Researcher: The target is the bacterial ribosomal silencing factor RsfS: MEGAILARRIVDLLADRQAEDILLLDIGKVTLFADYFVIASAETTRQMRALCDALDSELAKDGITPYGREGEPDSGWILLDLGDVIVHIFAPDERNFYDLEGLYRAATPVVRIQ

The starting nanobody, numbered sequentially, is: QVQLQESGGGLVQPGGSLRLSCAASGRLFSLFAMGWFRQAPGKGREFVASINPSGSRIDYTDSVKGRFTISRDNAKNTMYLQMNNLKPEDTATYYCARLRGGRRYYREEDVDHWGQGTQVTVSS

The two are predicted to dock like this:
Amino acid sequence: MEGAILARRIVDLLADRQAEDILLLDIGKVTLFADYFVIASAETTRQMRALCDALDSELAKDGITPYGREGEPDSGWILLDLGDVIVHIFAPDERNFYDLEGLYRAATPVVRIQ
Amino acid sequence: QVQLQESGGGLVQPGGSLRLSCAASGRLFSLFAMGWFRQAPGKGREFVASINPSGSRIDYTDSVKGRFTISRDNAKNTMYLQMNNLKPEDTATYYCARLRGGRRYYREEDVDHWGQGTQVTVSS
Repeated sequence: MEGAILARRIVDLLADRQAEDILLLDIGKVTLFADYFVIASAETTRQMRALCDALDSELAKDGITPYGREGEPDSGWILLDLGDVIVHIFAPDERNFYDLEGLYRAATPVVRIQ
Repeated sequence: QVQLQESGGGLVQPGGSLRLSCAASGRLFSLFAMGWFRQAPGKGREFVASINPSGSRIDYTDSVKGRFTISRDNAKNTMYLQMNNLKPEDTATYYCARLRGGRRYYREEDVDHWGQGTQVTVSS
């Protein structure tokens, strides 16, 4: 599946599951390790876990096996490595701490859903 | 598999300087908070310094403020600890650490990957 298509499907899934402040960044010209970030906030550990479960289920339907997964819902940051697409689900305080949007401010925002 | 390898330790006189490096494997280095811990003989590992992915948030334990500087080069997958005005109490094994979560001061339980350590000895 093309990275742009996969990234947009993930944005739609997160929006349908009421994740907050969803941002799709085109990072391919500012880094060599991926083409897109999908960044979203979850207000509670329960919501973060539910989003992760929904992502796992959707990816399984498409036969997509993640390259890796980092973090846990109680740590406030989940990273799902899909190769060309990297998904970040943050608790709000952790999103501010990591400041990936600031680190990659040269990247092009493709989608923003509040 | 993330692997962390420290270098740059050694024997130095009081008032001297050393620069520690931590080389990390893995393509996602730039996305993680990193830190340094140290362990003096007969003691537990204690937090020394931490740095968030962009370098915009940096914290030090009080005893090293003004003497140590943590930095990172994400293009090289490397973190550094510049240690100036070294004192005998800085003698320890220094460990590179990849950190989980956002904290002001990290504990051993907040580390998901450790390096093997590099010895720093400050003595006359």

Modeller: Every structure and effect here comes from prediction, with no binding measured.

Researcher: Does L28V give the nanobody better affinity than the starting parent has?

Modeller: No, far poorer predicted affinity. In CDR1, L28 nestles against target F33, L79 and D81. Valine may be too short to reach them, though the mutant has no reliable pose to inspect.

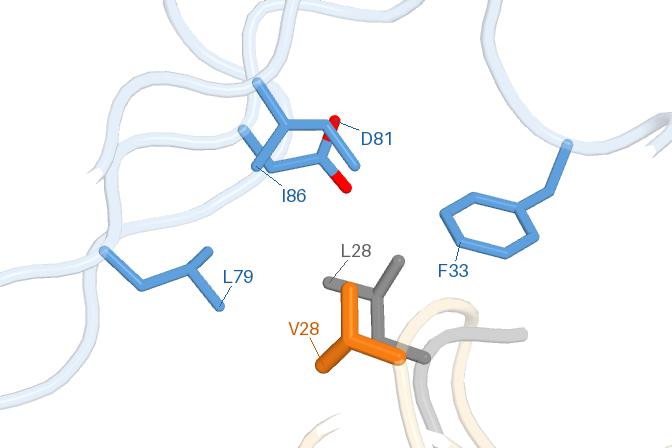
L28V near target F33, L79, D81 and I86, with the old side chain gray, the new orange and target residues blue. Each close-up shows one of several predicted models, with close polar atoms joined by dashes; some don't hold up in repeat predictions, and the text doesn't count them.

Researcher: How is binding affected by P53I?

Modeller: Very negatively, in the prediction. P53 in CDR2 rests against target Y98 and L100, and the isoleucine mutant cannot be placed dependably. Proline's rigid ring may hold the loop in shape.

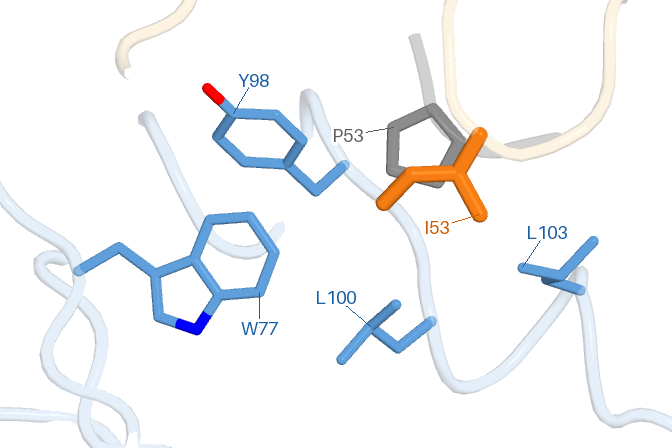
P53I near target W77, Y98, L100 and L103.

Researcher: Would Y106F bind more weakly than the parent, or more strongly?

Modeller: More strongly, the prediction says, so it becomes the parent. This CDR3 tyrosine only grazes target F97, whereas phenylalanine settles against it, although binder L31 loses target W77. Dropping the hydroxyl plausibly lets the nonpolar rings meet.

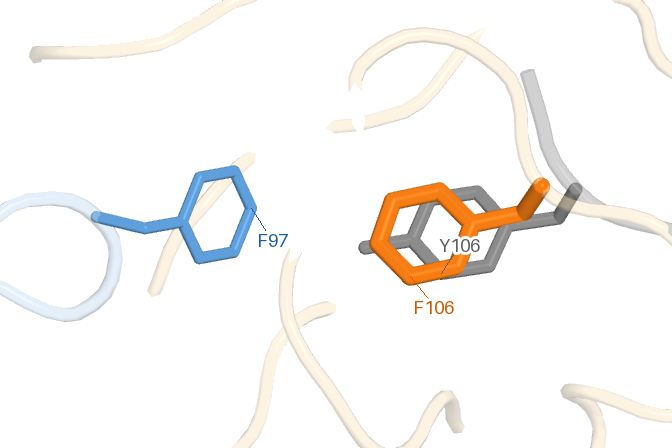
Y106F beside target F97.

Researcher: What does S30L do to recognition of the target?

Modeller: Predicted recognition suffers. S30 in CDR1 hydrogen-bonds to target Y104, while leucine trades that bond for nonpolar contact with Y104 and F33. The extra bulk may fit poorly.

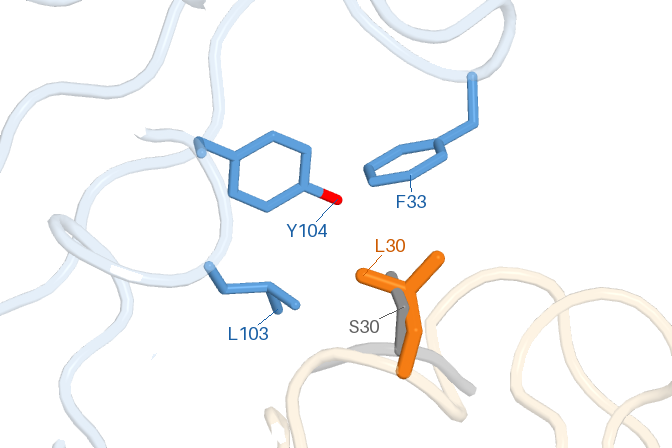
S30L near target F33, L103 and Y104.

Researcher: Any binding penalty from L31V?

Modeller: None; it's a predicted bonus, and we carry it forward. This CDR1 leucine touches target F33, F37, L79, L100 and Y104. Valine keeps F37 and L100, gives up the others and reaches W77 and H88. A compact side chain seems to sit better in this largely hydrophobic patch.

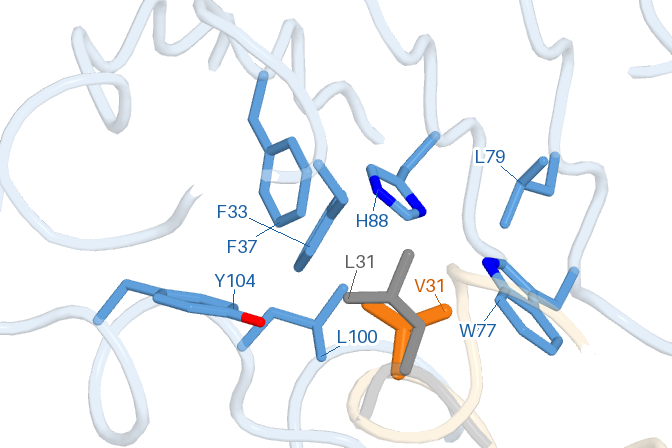
L31V among target F33, F37, W77, L79, H88, L100 and Y104.

Researcher: Does R27P+S30Y+R98K improve on the parent's affinity?

Modeller: No, computed affinity is much poorer. In CDR1, proline keeps R27's contact with target F33 but loses its salt bridge to D81 and hydrogen bonds to the F33 and G83 backbone. Y30 lies against target F37 and Y104 without serine's hydrogen bond, and binder L28 and V31 shed contacts. K98 in CDR3 preserves the salt bridge to target E70. That suggests trouble in CDR1, but no single mutation can be blamed.

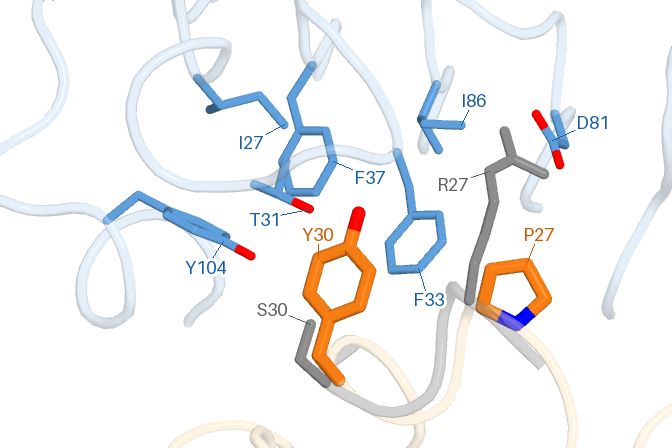
S30Y and R27P near target F33, F37, D81 and Y104.

Researcher: How does S30Y+F32Y+R57A affect binding?

Modeller: Very negatively, as modelled. Y30 again replaces a hydrogen bond with bulk, against target T31, F33, F37 and Y104. In CDR1, Y32 keeps phenylalanine's contact with target W77 and hydrogen-bonds to E70. In CDR2, A57 still touches target F97. Binder R103 gains a salt bridge to target D93, while L28 loses target F33. Crowding at position 30 is a possible cause, though it isn't isolated.

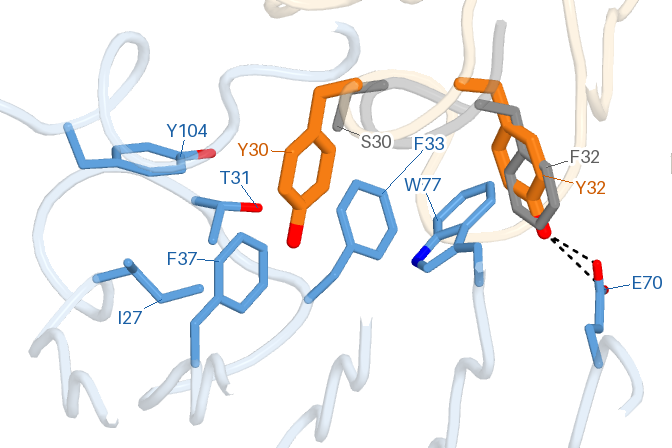
S30Y and F32Y near target F33, F37, E70, W77 and Y104.

Researcher: Would Y105V bind more weakly or more strongly?

Modeller: Probably neither; predicted binding is roughly equal, so the parent stays. Neither residue makes lasting contact with the target from this CDR3 position.

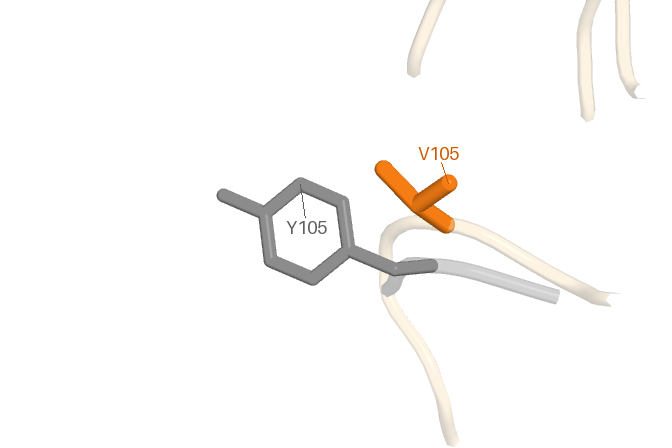
Y105V, with no target residue close enough to draw.

Researcher: Help me understand the effect of V31T on recognition.

Modeller: Recognition suffers in the prediction. Threonine keeps valine's contacts with target F37 and H88 but loses W77 and L100. The shapes are similar, so the likely problem is a hydroxyl in greasy surroundings.

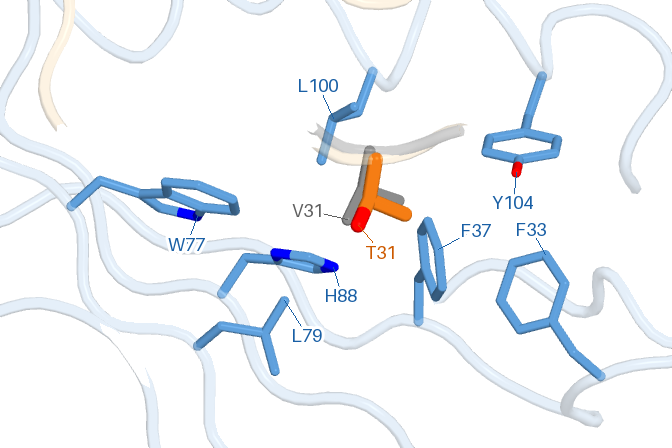
V31T among target F37, W77, H88 and L100.

Researcher: Is there a penalty for N52F?

Modeller: Yes, a large predicted penalty. N52 in CDR2 touches target F97 and hydrogen-bonds to its backbone. Phenylalanine contacts F97 and Y98 but cannot make that bond. Despite gains elsewhere, binder S30 loses its bond to target Y104, and V31 loses target F37 and H88. The ring appears to shift the whole fit.

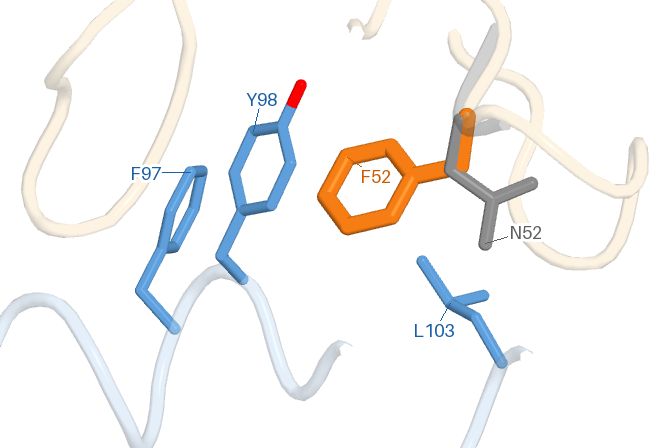
N52F near target F97, Y98 and L103, with the old binder laid onto the new pose.

Researcher: Does R27M give better affinity?

Modeller: No, poorer predicted affinity. Arginine's salt bridge to target D81 and its backbone bonds vanish, and methionine finds no stable contact. Binder L28 also loses target L79 and D81, suggesting that arginine anchors this stretch of CDR1.

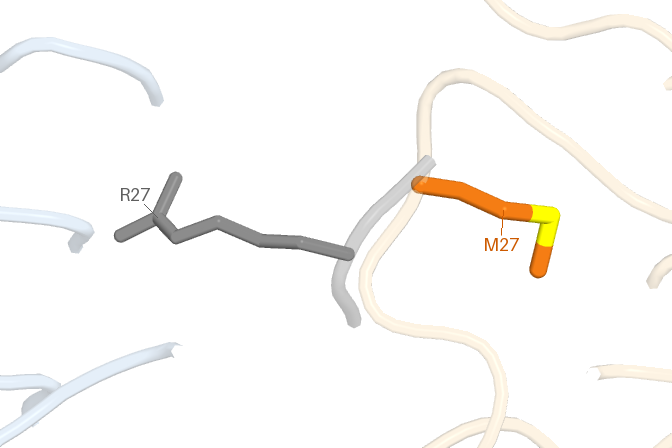
R27M, with the old binder laid onto the new pose and no target residue close enough to draw.

Researcher: What happens to binding with S54W?

Modeller: It is predicted to fall sharply. S54 in CDR2 sits against target L103, where tryptophan may simply lack room. No trustworthy pose emerges to confirm that.

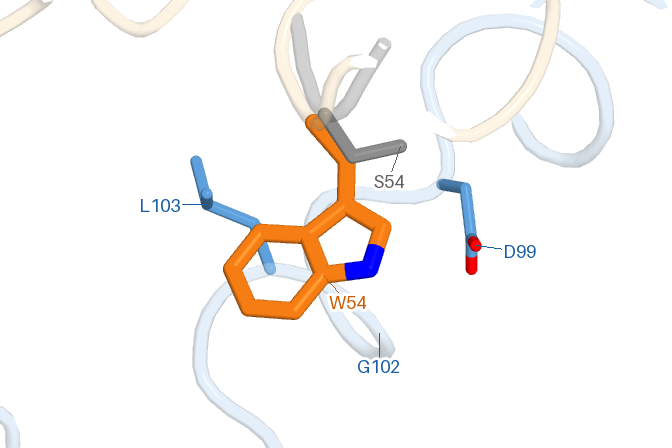
S54W near target D99, G102 and L103.

Researcher: Would F32L be weaker or stronger than the parent?

Modeller: Roughly equal, by prediction, and we keep phenylalanine. Leucine holds target W77 but loses E70. Binder R100 gains contact with W77, while V31 trades it for target Y104. An aromatic ring seems dispensable here.

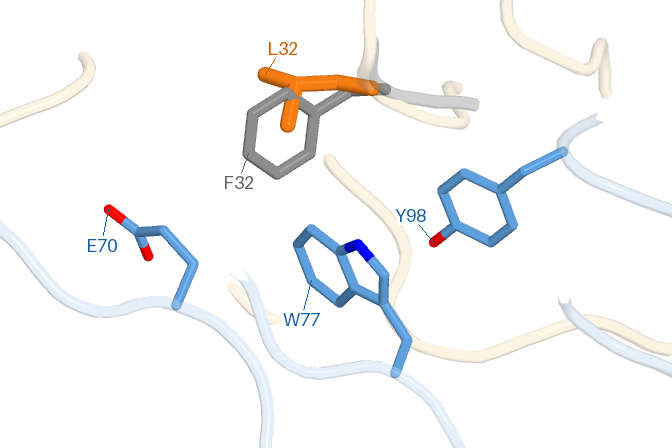
F32L near target E70, W77 and Y98.

Researcher: How does S30A+G102S change recognition?

Modeller: Predicted recognition improves, making this the parent. Alanine gives up the hydrogen bond to target Y104 and only brushes it and L103. In CDR3, G102 hardly reaches the target, whereas serine hydrogen-bonds to target E94 and lies against E94 and F97. That new bond may help, but neither mutation appears alone.

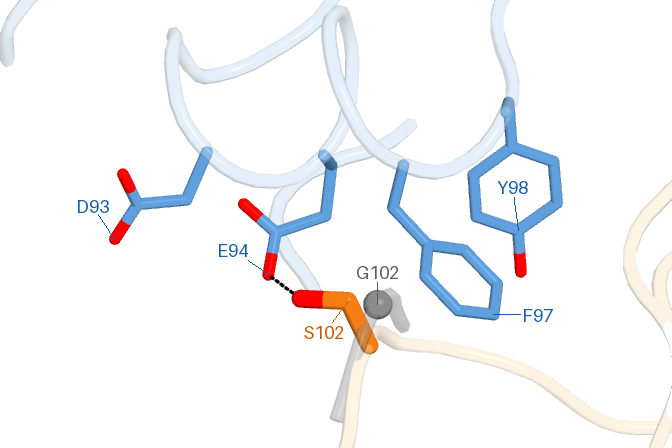
G102S near target D93, E94, F97 and Y98.

Researcher: Any penalty from A33M+S54Q?

Modeller: Yes, a heavy one in the prediction. In CDR1, methionine touches target F97 and Y98, as alanine does. Q54 keeps target L103 and adds hydrogen bonds to the Y98 and D99 backbone, and binder R100 bonds to target W77's backbone. However, binder R27 loses its packing against target F33, V31 loses target H88, and F32 loses target E70. Either larger side chain could be prying CDR1 loose.

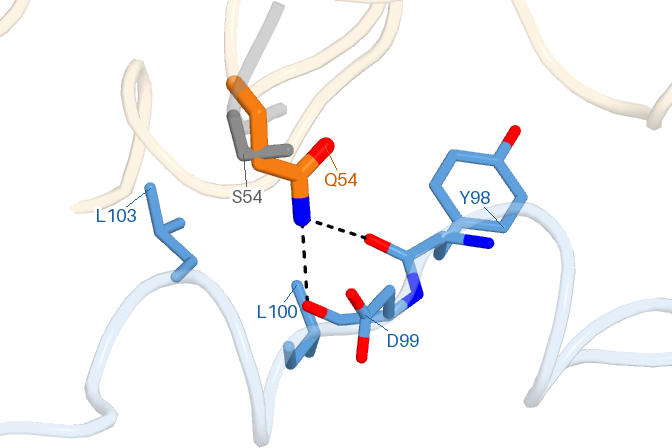
S54Q near target Y98, D99, L100 and L103.

Researcher: Does G55A+L99V+Y105V give better affinity than the parent has?

Modeller: Yes, better predicted affinity, and all three are kept. Positions 55 in CDR2 and 105 in CDR3 stay clear of the target, and position 99 in CDR3 still just skims target Y98. The gains are elsewhere: binder S54 and S56 hydrogen-bond to target D99, and R100 to target W77's backbone. The loops may be subtly reshaped. Y105V alone makes little difference on an earlier parent, but the credit here can't be assigned.

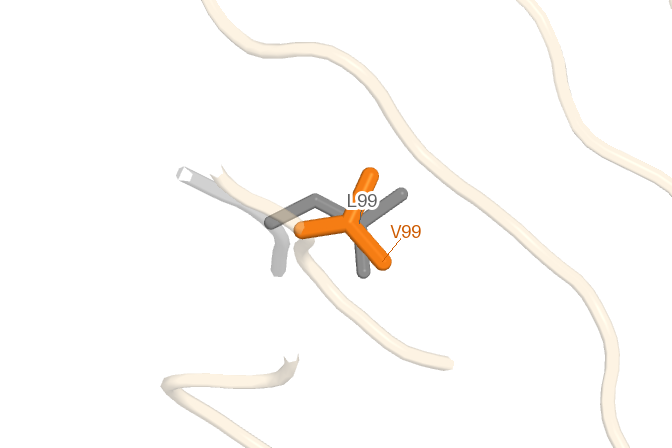
L99V, with no target residue close enough to draw.

Researcher: How is binding affected by V31S?

Modeller: Negatively, as computed, so valine stays. Serine only skims target F37, W77, H88 and L100, which valine fits against. Binder A33 loses target F97, and R100 and G101 lose hydrogen bonds to target W77 and Y98. Serine is probably too small and polar for the patch.

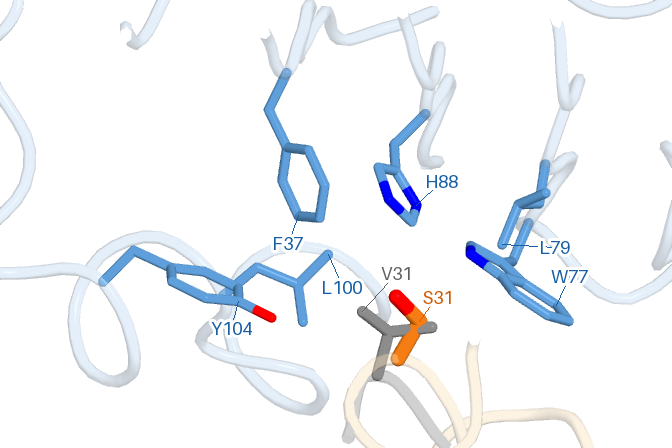
V31S among target F37, W77, H88 and L100.

Researcher: Which candidate is best overall?

Modeller: The one carrying S30A+L31V+G55A+L99V+G102S+Y105V+Y106F, which has a confidently modelled interface and is predicted to bind far better than the start.

Its sequence is: QVQLQESGGGLVQPGGSLRLSCAASGRLFAVFAMGWFRQAPGKGREFVASINPSASRIDYTDSVKGRFTISRDNAKNTMYLQMNNLKPEDTATYYCARVRGSRRVFREEDVDHWGQGTQVTVSS

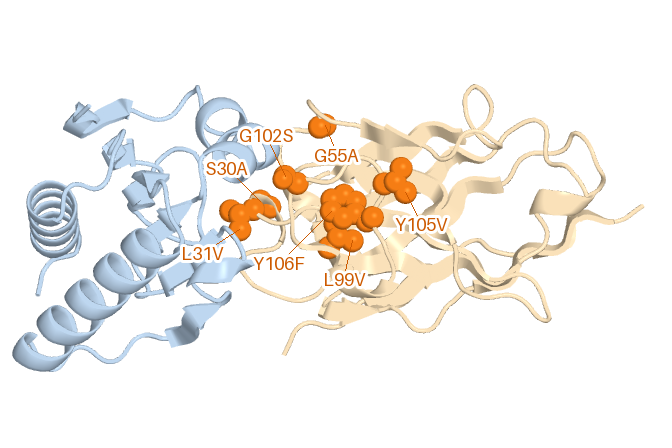
The final complex, with the target pale blue, the binder pale orange and side chains that differ from the start as orange spheres.

Researcher: What does this target want from a binder?

Modeller: In CDR1, the predictions favor arginine at 27 to pair with target D81, leucine at 28 against target F33 and L79, and a compact, nonpolar valine at 31 among target F37, W77, H88 and L100. Position 32 accepts phenylalanine or leucine against target W77. Position 30 does best small, and its hydrogen bond appears expendable.

In CDR2, they favor N52 bonding to target F97's backbone, P53 against target Y98 and L100, and serines at 54 and 56 bonding to target D99. In CDR3, the favored design sets R98 against target E70, R100 against target W77, G101 against target Y98, S102 against target E94 and F106 against target F97.

They argue against polar residues at 31, shortening 28, replacing R27 or P53, and bulk at 30, 52 or 54. Larger side chains often add local contacts while the rest of the modelled interface loosens.